Side-chain substitutions in a minibinder against the methyltransferase RumA

The target was RumA from Negativicutes, an enzyme that methylates a uracil in 23S ribosomal RNA. The sequence used may represent a single domain.

Target: MNQEQAEKLYNIALSYADLKGNETVIDAYCGTGTISLYLAQKAKHVIGIEIIPAAIENAEKNHVKNVEFHAADAADYLLQAAKKGKSADIIVLDPIRAGCSEKVIDVISEIKPKKIVYISCNVSTLARDIERLTQKGYTLQKVQPVDMFPETMHVECVALMSKVAP

Starting binder, 69 residues: LSEKATSVYILLEIYKRFNSENKEKLKKFQEKLKEAIKDGDDEKIKEILEEMKKNLDPKLYEKIIKAVQ

Co-folded model of the target and the binder:
């Protein structure tokens, strides 16, 4: 994914998050922290989680007052956060091609964010994970493709899910 | 038109998992749409989208169209 396509992807994710300045946002697969820094421009607080320590070391080079980065497994971090009663208004997911584990999906439903922004490079695992989130009470609201190279059918996209009020 | 068609392609992948009763119909439309997208055939894309409107359950069609916007 080139820089122009990456910026488009991040802007769609930021638009879907629709931040007002009072939100706590978890970036559950933050990598080197680029999306977390975009979110931090408008959110109250951003928590970036990435299992690869070297990526977090790189992310910390761009220290910003309202962002905290953690080298951790997403499911483990989120489980500990739920046990401590920590909440988030929005969770951003940008997993590898395998998508999210079922453990991550289960723990997200314990945190009960109002919105989930799912950044995907694999439509099949996106569809599986959306189905699982729907079973947890989330509704798919929007999908926006970013990379539409039909010859390879490699599709990068952003999906917005929200909690449907009963 | 091609961006809308790609969005519909993604939504068909999602909703065929949700809807086992309609899975084969959704897969058929998805395969047709994939080929029309690859060919850049805007007229065929429009034809496929119109067939979906006529032949899919109206509630399912509305969910797909709502999510594109």
């Amino acid at each position: 994914m080139n820089q122009e396509q990456a910026e488009k992807l991040y802007n769609i994710a930021l638009s879907y998050a629709d931040l007002k300045g009072n939100e706590t946002v978890i970036d559950a697969y933050c990598g080197t922290g680029t999306i977390s820094l975009y979110l931090a421009q408008k959110a109250k607080h951003v928590i970036g989680i990435e299992i690869i320590p070297a990526a977090i070391e790189n992310a910390e080079k761009n220290h910003v007052k309202n962002v905290e980065f953690h080298a951790a497994d997403a499911a483990d971090y989120l489980l500990q956060a739920a046990k401590k009663g920590k909440s988030a208004d929005i969770i951003v997911l940008d997993p590898i091609r395998a998508g999210c584990s079922e453990k991550v999906i289960d723990v997200i439903s314990e945190i009960k964010p109002k919105k989930i922004v799912y950044i995907s490079c694999n439509v099949s695992t996106l569809a599986r994970d959306i189905e699982r989130l729907t079973q947890k009470g989330y509704t798919l609201q929007k999908v926006q493709p970013v990379d539409m190279f039909p010859e390879t059918m490699h599709v990068e996209c952003v999906a917005l899910m929200s909690k449907v009020a009963p | 038109l091609s961006e809308k068609a790609t969005s519909v392609y993604i939504l068909l992948e999602i909703y065929k998992r949700f809807n086992s009763e309609n899975k084969e119909k959704l897969k058929k439309f998805q395969e047709k749409l994939k080929e029309a997208i690859k060919d850049g055939d805007d007229e065929k894309i429009k034809e496929i989208l119109e067939e979906m409107k006529k032949n899919l359950d109206p509630k399912l069609y509305e969910k797909i169209i709502k999510a594109v916007q």

The site on the target comprised a helical stretch from V123 to T134, strand residues from L140 to C157, a loop bearing P150 and E151, and the helical residue K8. The starting binder laid its first helix across this surface, while its second helix met target P150 and M153 and its fourth met target V143.

All structures and outcomes were computed, not measured, with each effect inferred by comparing predicted interfaces. Every round began from the current lead, the best design up to that point. Residues belong to the binder unless assigned to the target.

Round 1 combined Y9W and R17Y in the first helix. Y9 had rested on target M153, and R17 on target A127 and R128. When these were applied, contact with the target was predicted to strengthen, and the variant became the current lead. W9 extended to target V123 and V155 as well, while Y17 kept the arginine's partners. S7 gained a hydrogen bond to the backbone of target V143, and L11 settled against that residue. The larger ring probably covered more nonpolar surface, and tyrosine removed a positive charge beside target R128, though neither effect was isolated.

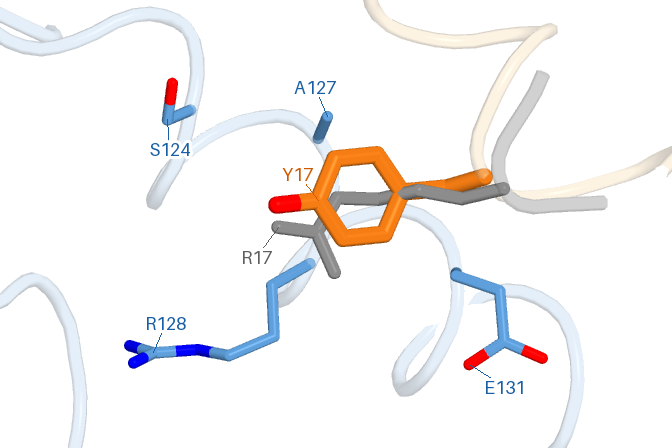
R17Y near target S124, A127, R128 and E131, with the old side chain gray, the new one orange and target residues blue. These views use one predicted model apiece and draw its polar contacts as dashes; the description keeps to bonds found in a majority of the models.

Round 2 introduced S2R, T6I and F18L, all in the first helix. S2 had grazed target M148, T6 had touched target P145, and F18 had covered target I130, E131 and T134. The variant was expected to show weaker binding than the current lead and was set aside. R2 reached target P150 and I6 added target M148, but L18 lost target I130. The S7 hydrogen bond and a salt bridge from E3 to target K8 also disappeared, losses that may have outweighed the new packing.

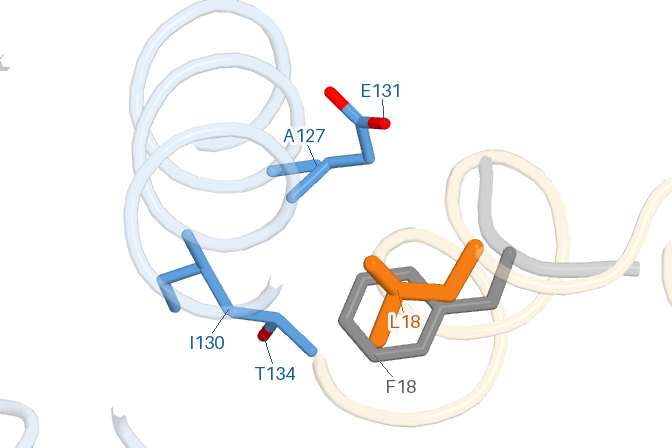
F18L beside target A127, I130, E131 and T134.

Round 3 tested E3D, E13G and A67G. Besides its salt bridge, E3 had contacted target P145 and M148. E13 had lain against target V123, and A67, in the fourth helix, had shared a backbone hydrogen bond with target V143. With these changes, predicted affinity fell sharply, and no reliable binding arrangement emerged. Aspartate has a shorter reach than glutamate, and the flexible glycines may have destabilized both helices.

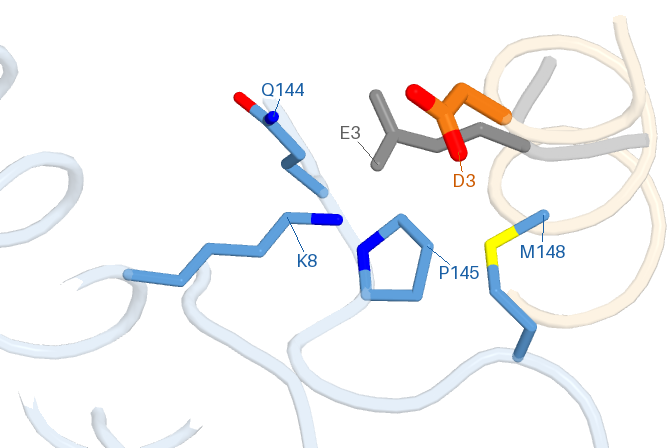
E3D near target K8, Q144, P145 and M148, with the variant superimposed on the earlier pose.

Round 4 joined S2R and E13G with V68I. S2 had only skimmed target M148, E13 had touched target V123, and V68, in the terminal loop, had lacked a steady partner. Upon substitution, the complex was predicted to form far less readily. The binder could not be placed with confidence. Glycine within the main binding helix was again a plausible cause.

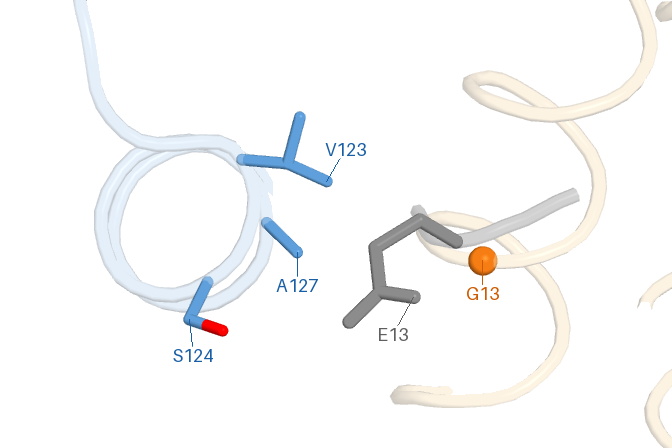
E13G beside target V123, S124 and A127.

Round 5 made L11K, K34Q, I37K and A67V. L11 and the backbone of A67 had engaged target V143, while K34 and I37, in the second helix, had touched target M153 and F149, respectively. Modelled contact with the target weakened greatly. The binder took a different pose, with K11 on target V123, K37 in a salt bridge with target E131, V67 grazing target S124 and Q34 disengaged. Replacing hydrophobic side chains with lysines probably disfavored the original fit, despite the new ion pair.

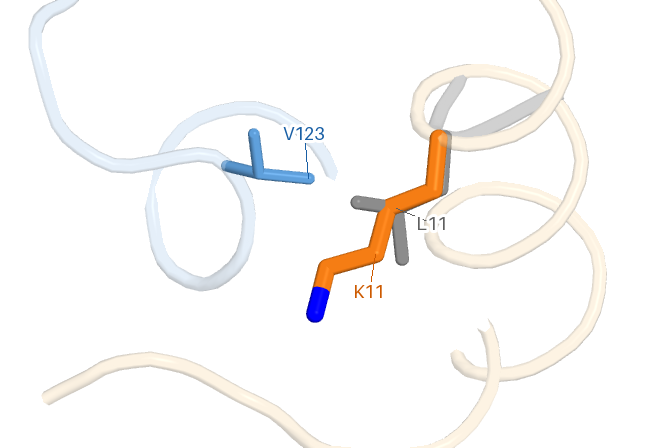
L11K near target V123, with the old binder superimposed on the new pose.

Round 6 altered the first helix with I10F, E13L, I14A and F18L. I10 had nestled among target V123, V143, P145, V155 and C157, and I14 against target A127, I130 and L140. E13 and F18 had adjoined target V123 and I130, respectively. The variant was expected to bind far more weakly than the current lead, and its position was uncertain. Phenylalanine may have crowded one hydrophobic patch while alanine left the other underfilled.

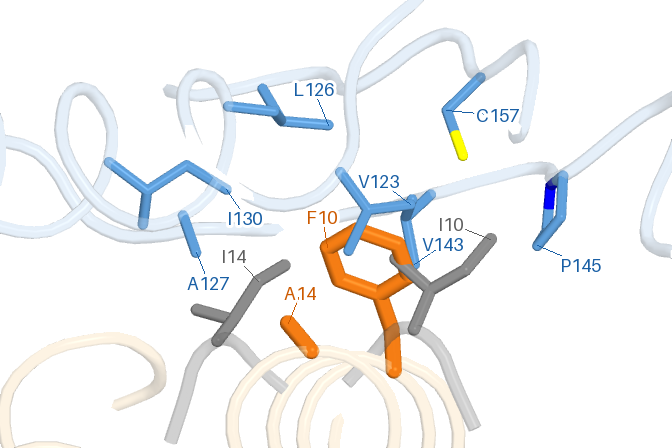
I10F and I14A among target V123, A127, I130, V143 and C157.

Round 7 paired S7A with K34E. S7 had hydrogen-bonded to the backbone of target V143, and K34 had leaned on target M153. Predicted affinity decreased steeply, leaving no dependable pose. Alanine lacks serine's hydroxyl and glutamate reverses lysine's charge, but this pair could not show which mattered.

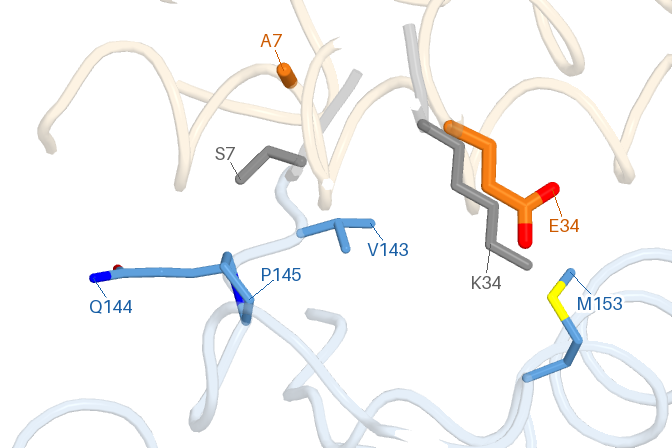
K34E and S7A near target V143, Q144, P145 and M153, with the variant overlaid on the earlier pose.

Round 8 combined T6I and F18L with E31D in the second helix and I65M in the fourth. T6 had touched target P145, and F18 target I130, E131 and T134; E31 and I65 had no steady partners. The modelled complex formed more readily, and this variant became the current lead. I6 spread across target P145, M148 and V155, a nonpolar patch that plausibly suited isoleucine, and K38 reached target M153. L18 gave up target I130, E3 left target M148, I10 left target P145, and the S7 hydrogen bond vanished. Since T6I and F18L had also appeared in round 2, their value evidently depended on the accompanying changes, either the absence of S2R or the presence of D31 and M65, which remained off the interface.

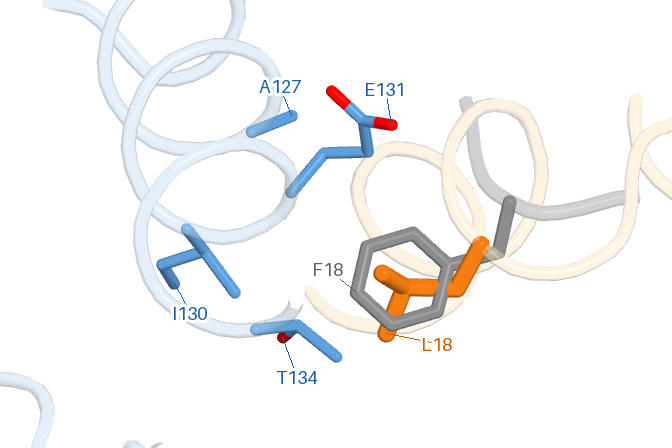
F18L alongside target A127, I130, E131 and T134.

Round 9 applied W9M and I10M. W9 had spanned target V123 and M153, and I10 had contacted target V123, V143, V155 and C157. Contact with the target was predicted to weaken severely, and no convincing placement was found. Methionine is also hydrophobic, so the loss suggested that shape mattered: a flexible chain may replace a broad ring or a compact branched group poorly.

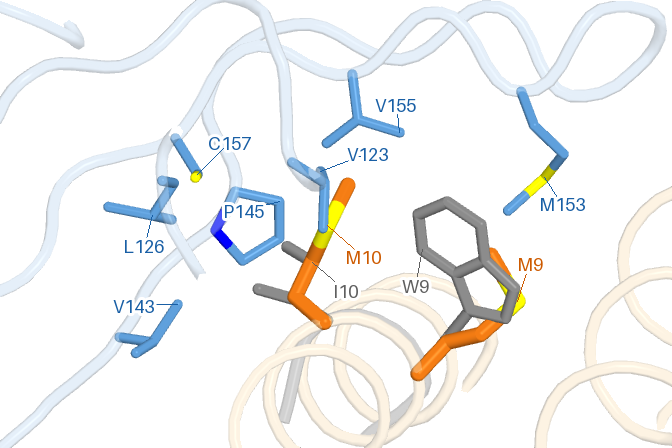
I10M and W9M near target V123, V143, M153, V155 and C157, with the variant placed on the earlier pose.

Round 10 comprised E13Q, Y17F and K38E. E13 had touched target V123, Y17 target A127, R128 and E131, and K38 target M153. The variant was expected to show much weaker binding than the current lead. Q13 only brushed target V123, F17 and E38 held no steady contacts, and E3 lost its salt bridge. The tyrosine hydroxyl may have suited its charged surroundings, although the altered charges at 13 and 38 could equally have been responsible.

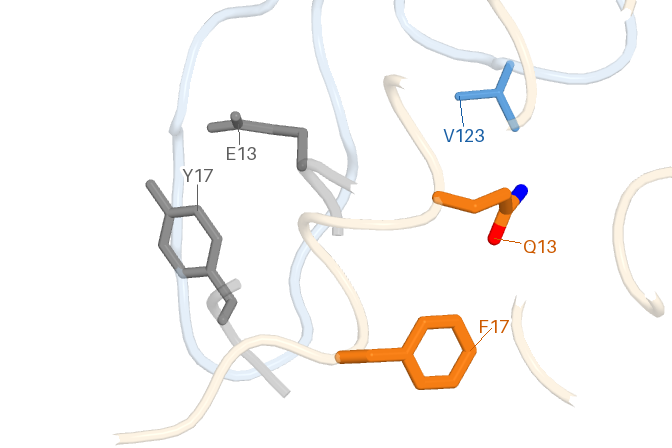
Y17F and E13Q with target V123, the old binder overlaid on the new pose.

Round 11 tried L11V and, at the chain's end, Q69N. L11 had rested on target V143 and Q69 on target Q144. Predicted affinity stayed about the same, so the current lead was retained. V11 still reached target V143, while N69 merely skimmed target K142. A smaller hydrophobic residue apparently sufficed at 11, and the terminal contact seemed dispensable.

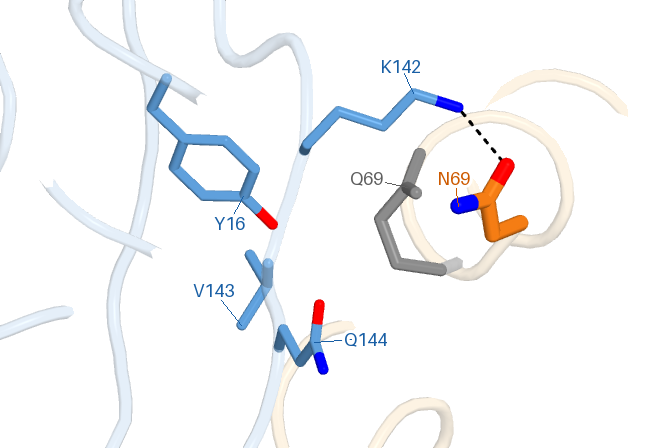
Q69N near target Y16, K142, V143 and Q144.

Round 12 brought together K34E, D39N and V68A. K34 had touched target M153, D39 in the same helix had no steady partner, and V68 had grazed target V143. Upon these changes, the complex was predicted to form more readily, and the variant became the current lead. E34 and A68 kept the same contacts and N39 stayed unengaged, so the contacts did not explain the gain. The tolerance of E34 here cast suspicion on S7A in round 7, though the backgrounds differed.

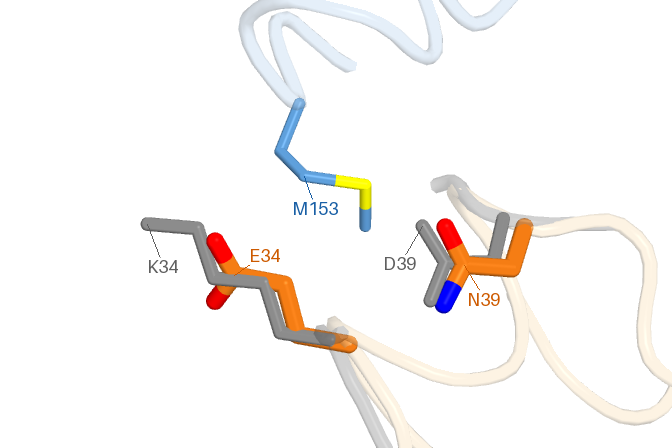
K34E and D39N with target M153.

Round 13 introduced S7A, K32E and A67V. S7 had lightly touched target V143, Q144 and P145, K32 in the second helix had no steady partner, and A67 had made its backbone hydrogen bond. Computed contact with the target weakened greatly. The pose changed, and none of the new residues engaged steadily. Valine, branched close to the backbone, may have hindered the close approach that this bond required.

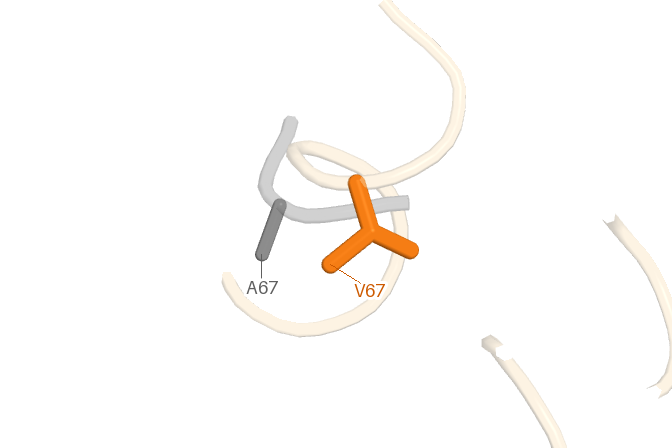
A67V, with the old binder laid on the new pose and no target residue near enough to draw.

Round 14 paired I10L with A67K. I10 had contacted target V123, V143, V155 and C157, and A67 the backbone of target V143. The variant was expected to bind far more weakly than the current lead. L10 lost target V155, K67 lay on target L140 without the hydrogen bond, and E3 parted from target K8 and P145. Either leucine's different branching or lysine's length could have unseated the binder.

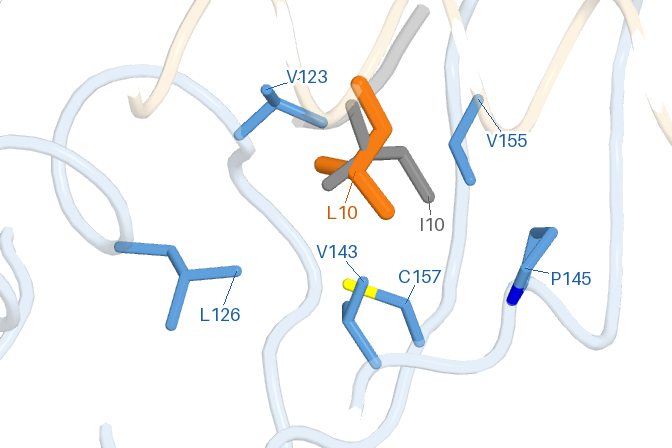
I10L among target V123, L126, V143, P145, V155 and C157.

Round 15 combined S2R, S7A and A67V. S2 had no steady partner, S7 had skimmed target V143 to P145, and A67 had bonded to target V143. Predicted affinity dropped sharply. R2 touched target P150, A7 target P145, and V67 target L140 to V143. However, the backbone hydrogen bond and the E3 salt bridge were gone, I10 left target V155, and L11 left target V143. New peripheral packing apparently could not replace these interactions.

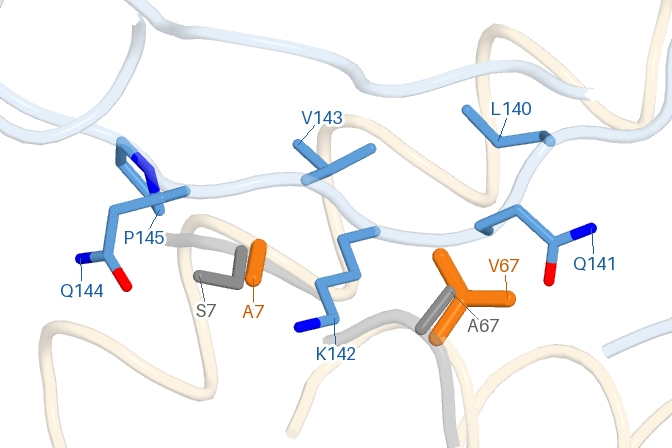
A67V and S7A along target L140 to P145.

Round 16 made E3F, I14W, L18Q and I37F. E3 had engaged target K8 and P145, I14 target A127, I130 and L140, L18 target I130, E131 and T134, and I37 target M153. The modelled complex formed far less readily, with no trustworthy pose. Phenylalanine could not preserve the salt bridge, tryptophan may have overfilled its space, and glutamine made the helix face more polar.

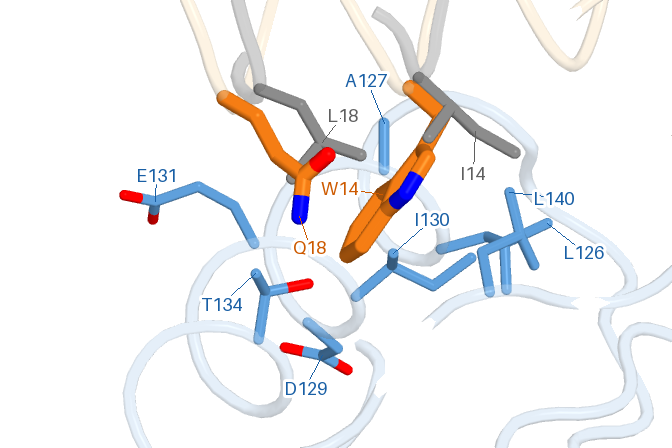
I14W and L18Q near target A127, I130, E131, T134 and L140, with the variant set on the earlier pose.

Round 17 applied E3V, L11G, E13I and K66F. E3 had paired with target K8, L11 had touched target V143 and E13 target V123, while K66 in the fourth helix had no steady partner. Contact with the target was predicted to weaken severely, and the binder's placement was unresolved. Losing the charge at 3 and the side chain at 11 were plausible causes.

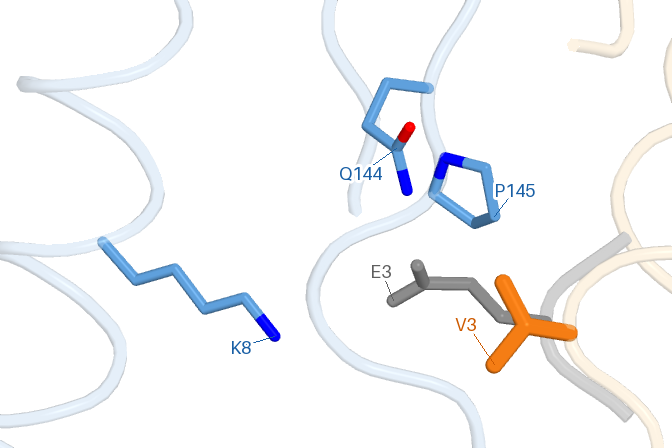
E3V near target K8, Q144 and P145.

The best design overall came from round 12 and carried T6I, Y9W, R17Y, F18L, E31D, K34E, D39N, I65M and V68A. It had a confidently modelled interface and was predicted to bind far better than the start.

Final binder: LSEKAISVWILLEIYKYLNSENKEKLKKFQDKLEEAIKNGDDEKIKEILEEMKKNLDPKLYEKIMKAAQ

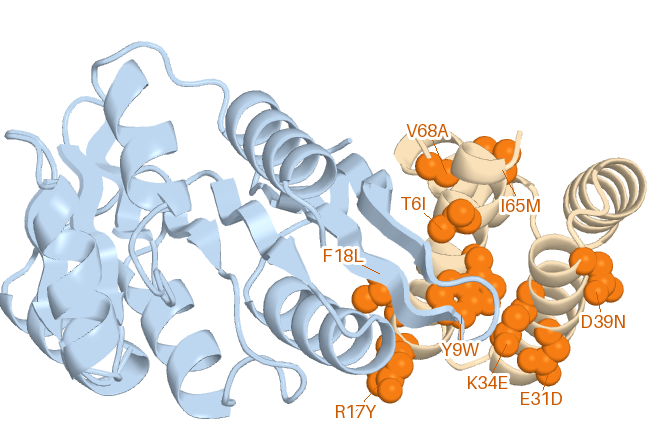
The final complex, with the target pale blue, the binder pale orange and side chains differing from the start as orange spheres.

Because substitutions always came in groups, each positional preference remained an inference. The predictions favored a largely hydrophobic face on the first helix: isoleucine at 6 over target P145, M148 and V155, tryptophan at 9 across target V123 and M153, and isoleucines at 10 and 14 against the patches around target C157 and I130. Leucine or valine served at 11, with tyrosine at 17 and leucine at 18 meeting the partly charged target helix. Residues 34, 37 and 38 supported this face at target M153, with either charge tolerated at 34.

The predictions also favored glutamate at 3 for target K8, serine at 7, glutamate at 13 beside target V123, and alanine at 67 with its backbone bonded to target V143. They disfavored variants that put glycine in the helices, placed lysine at 11 and 37, reshaped the isoleucines at 10 and 14, or traded the salt bridge and backbone hydrogen bond for packing at the edge of the site.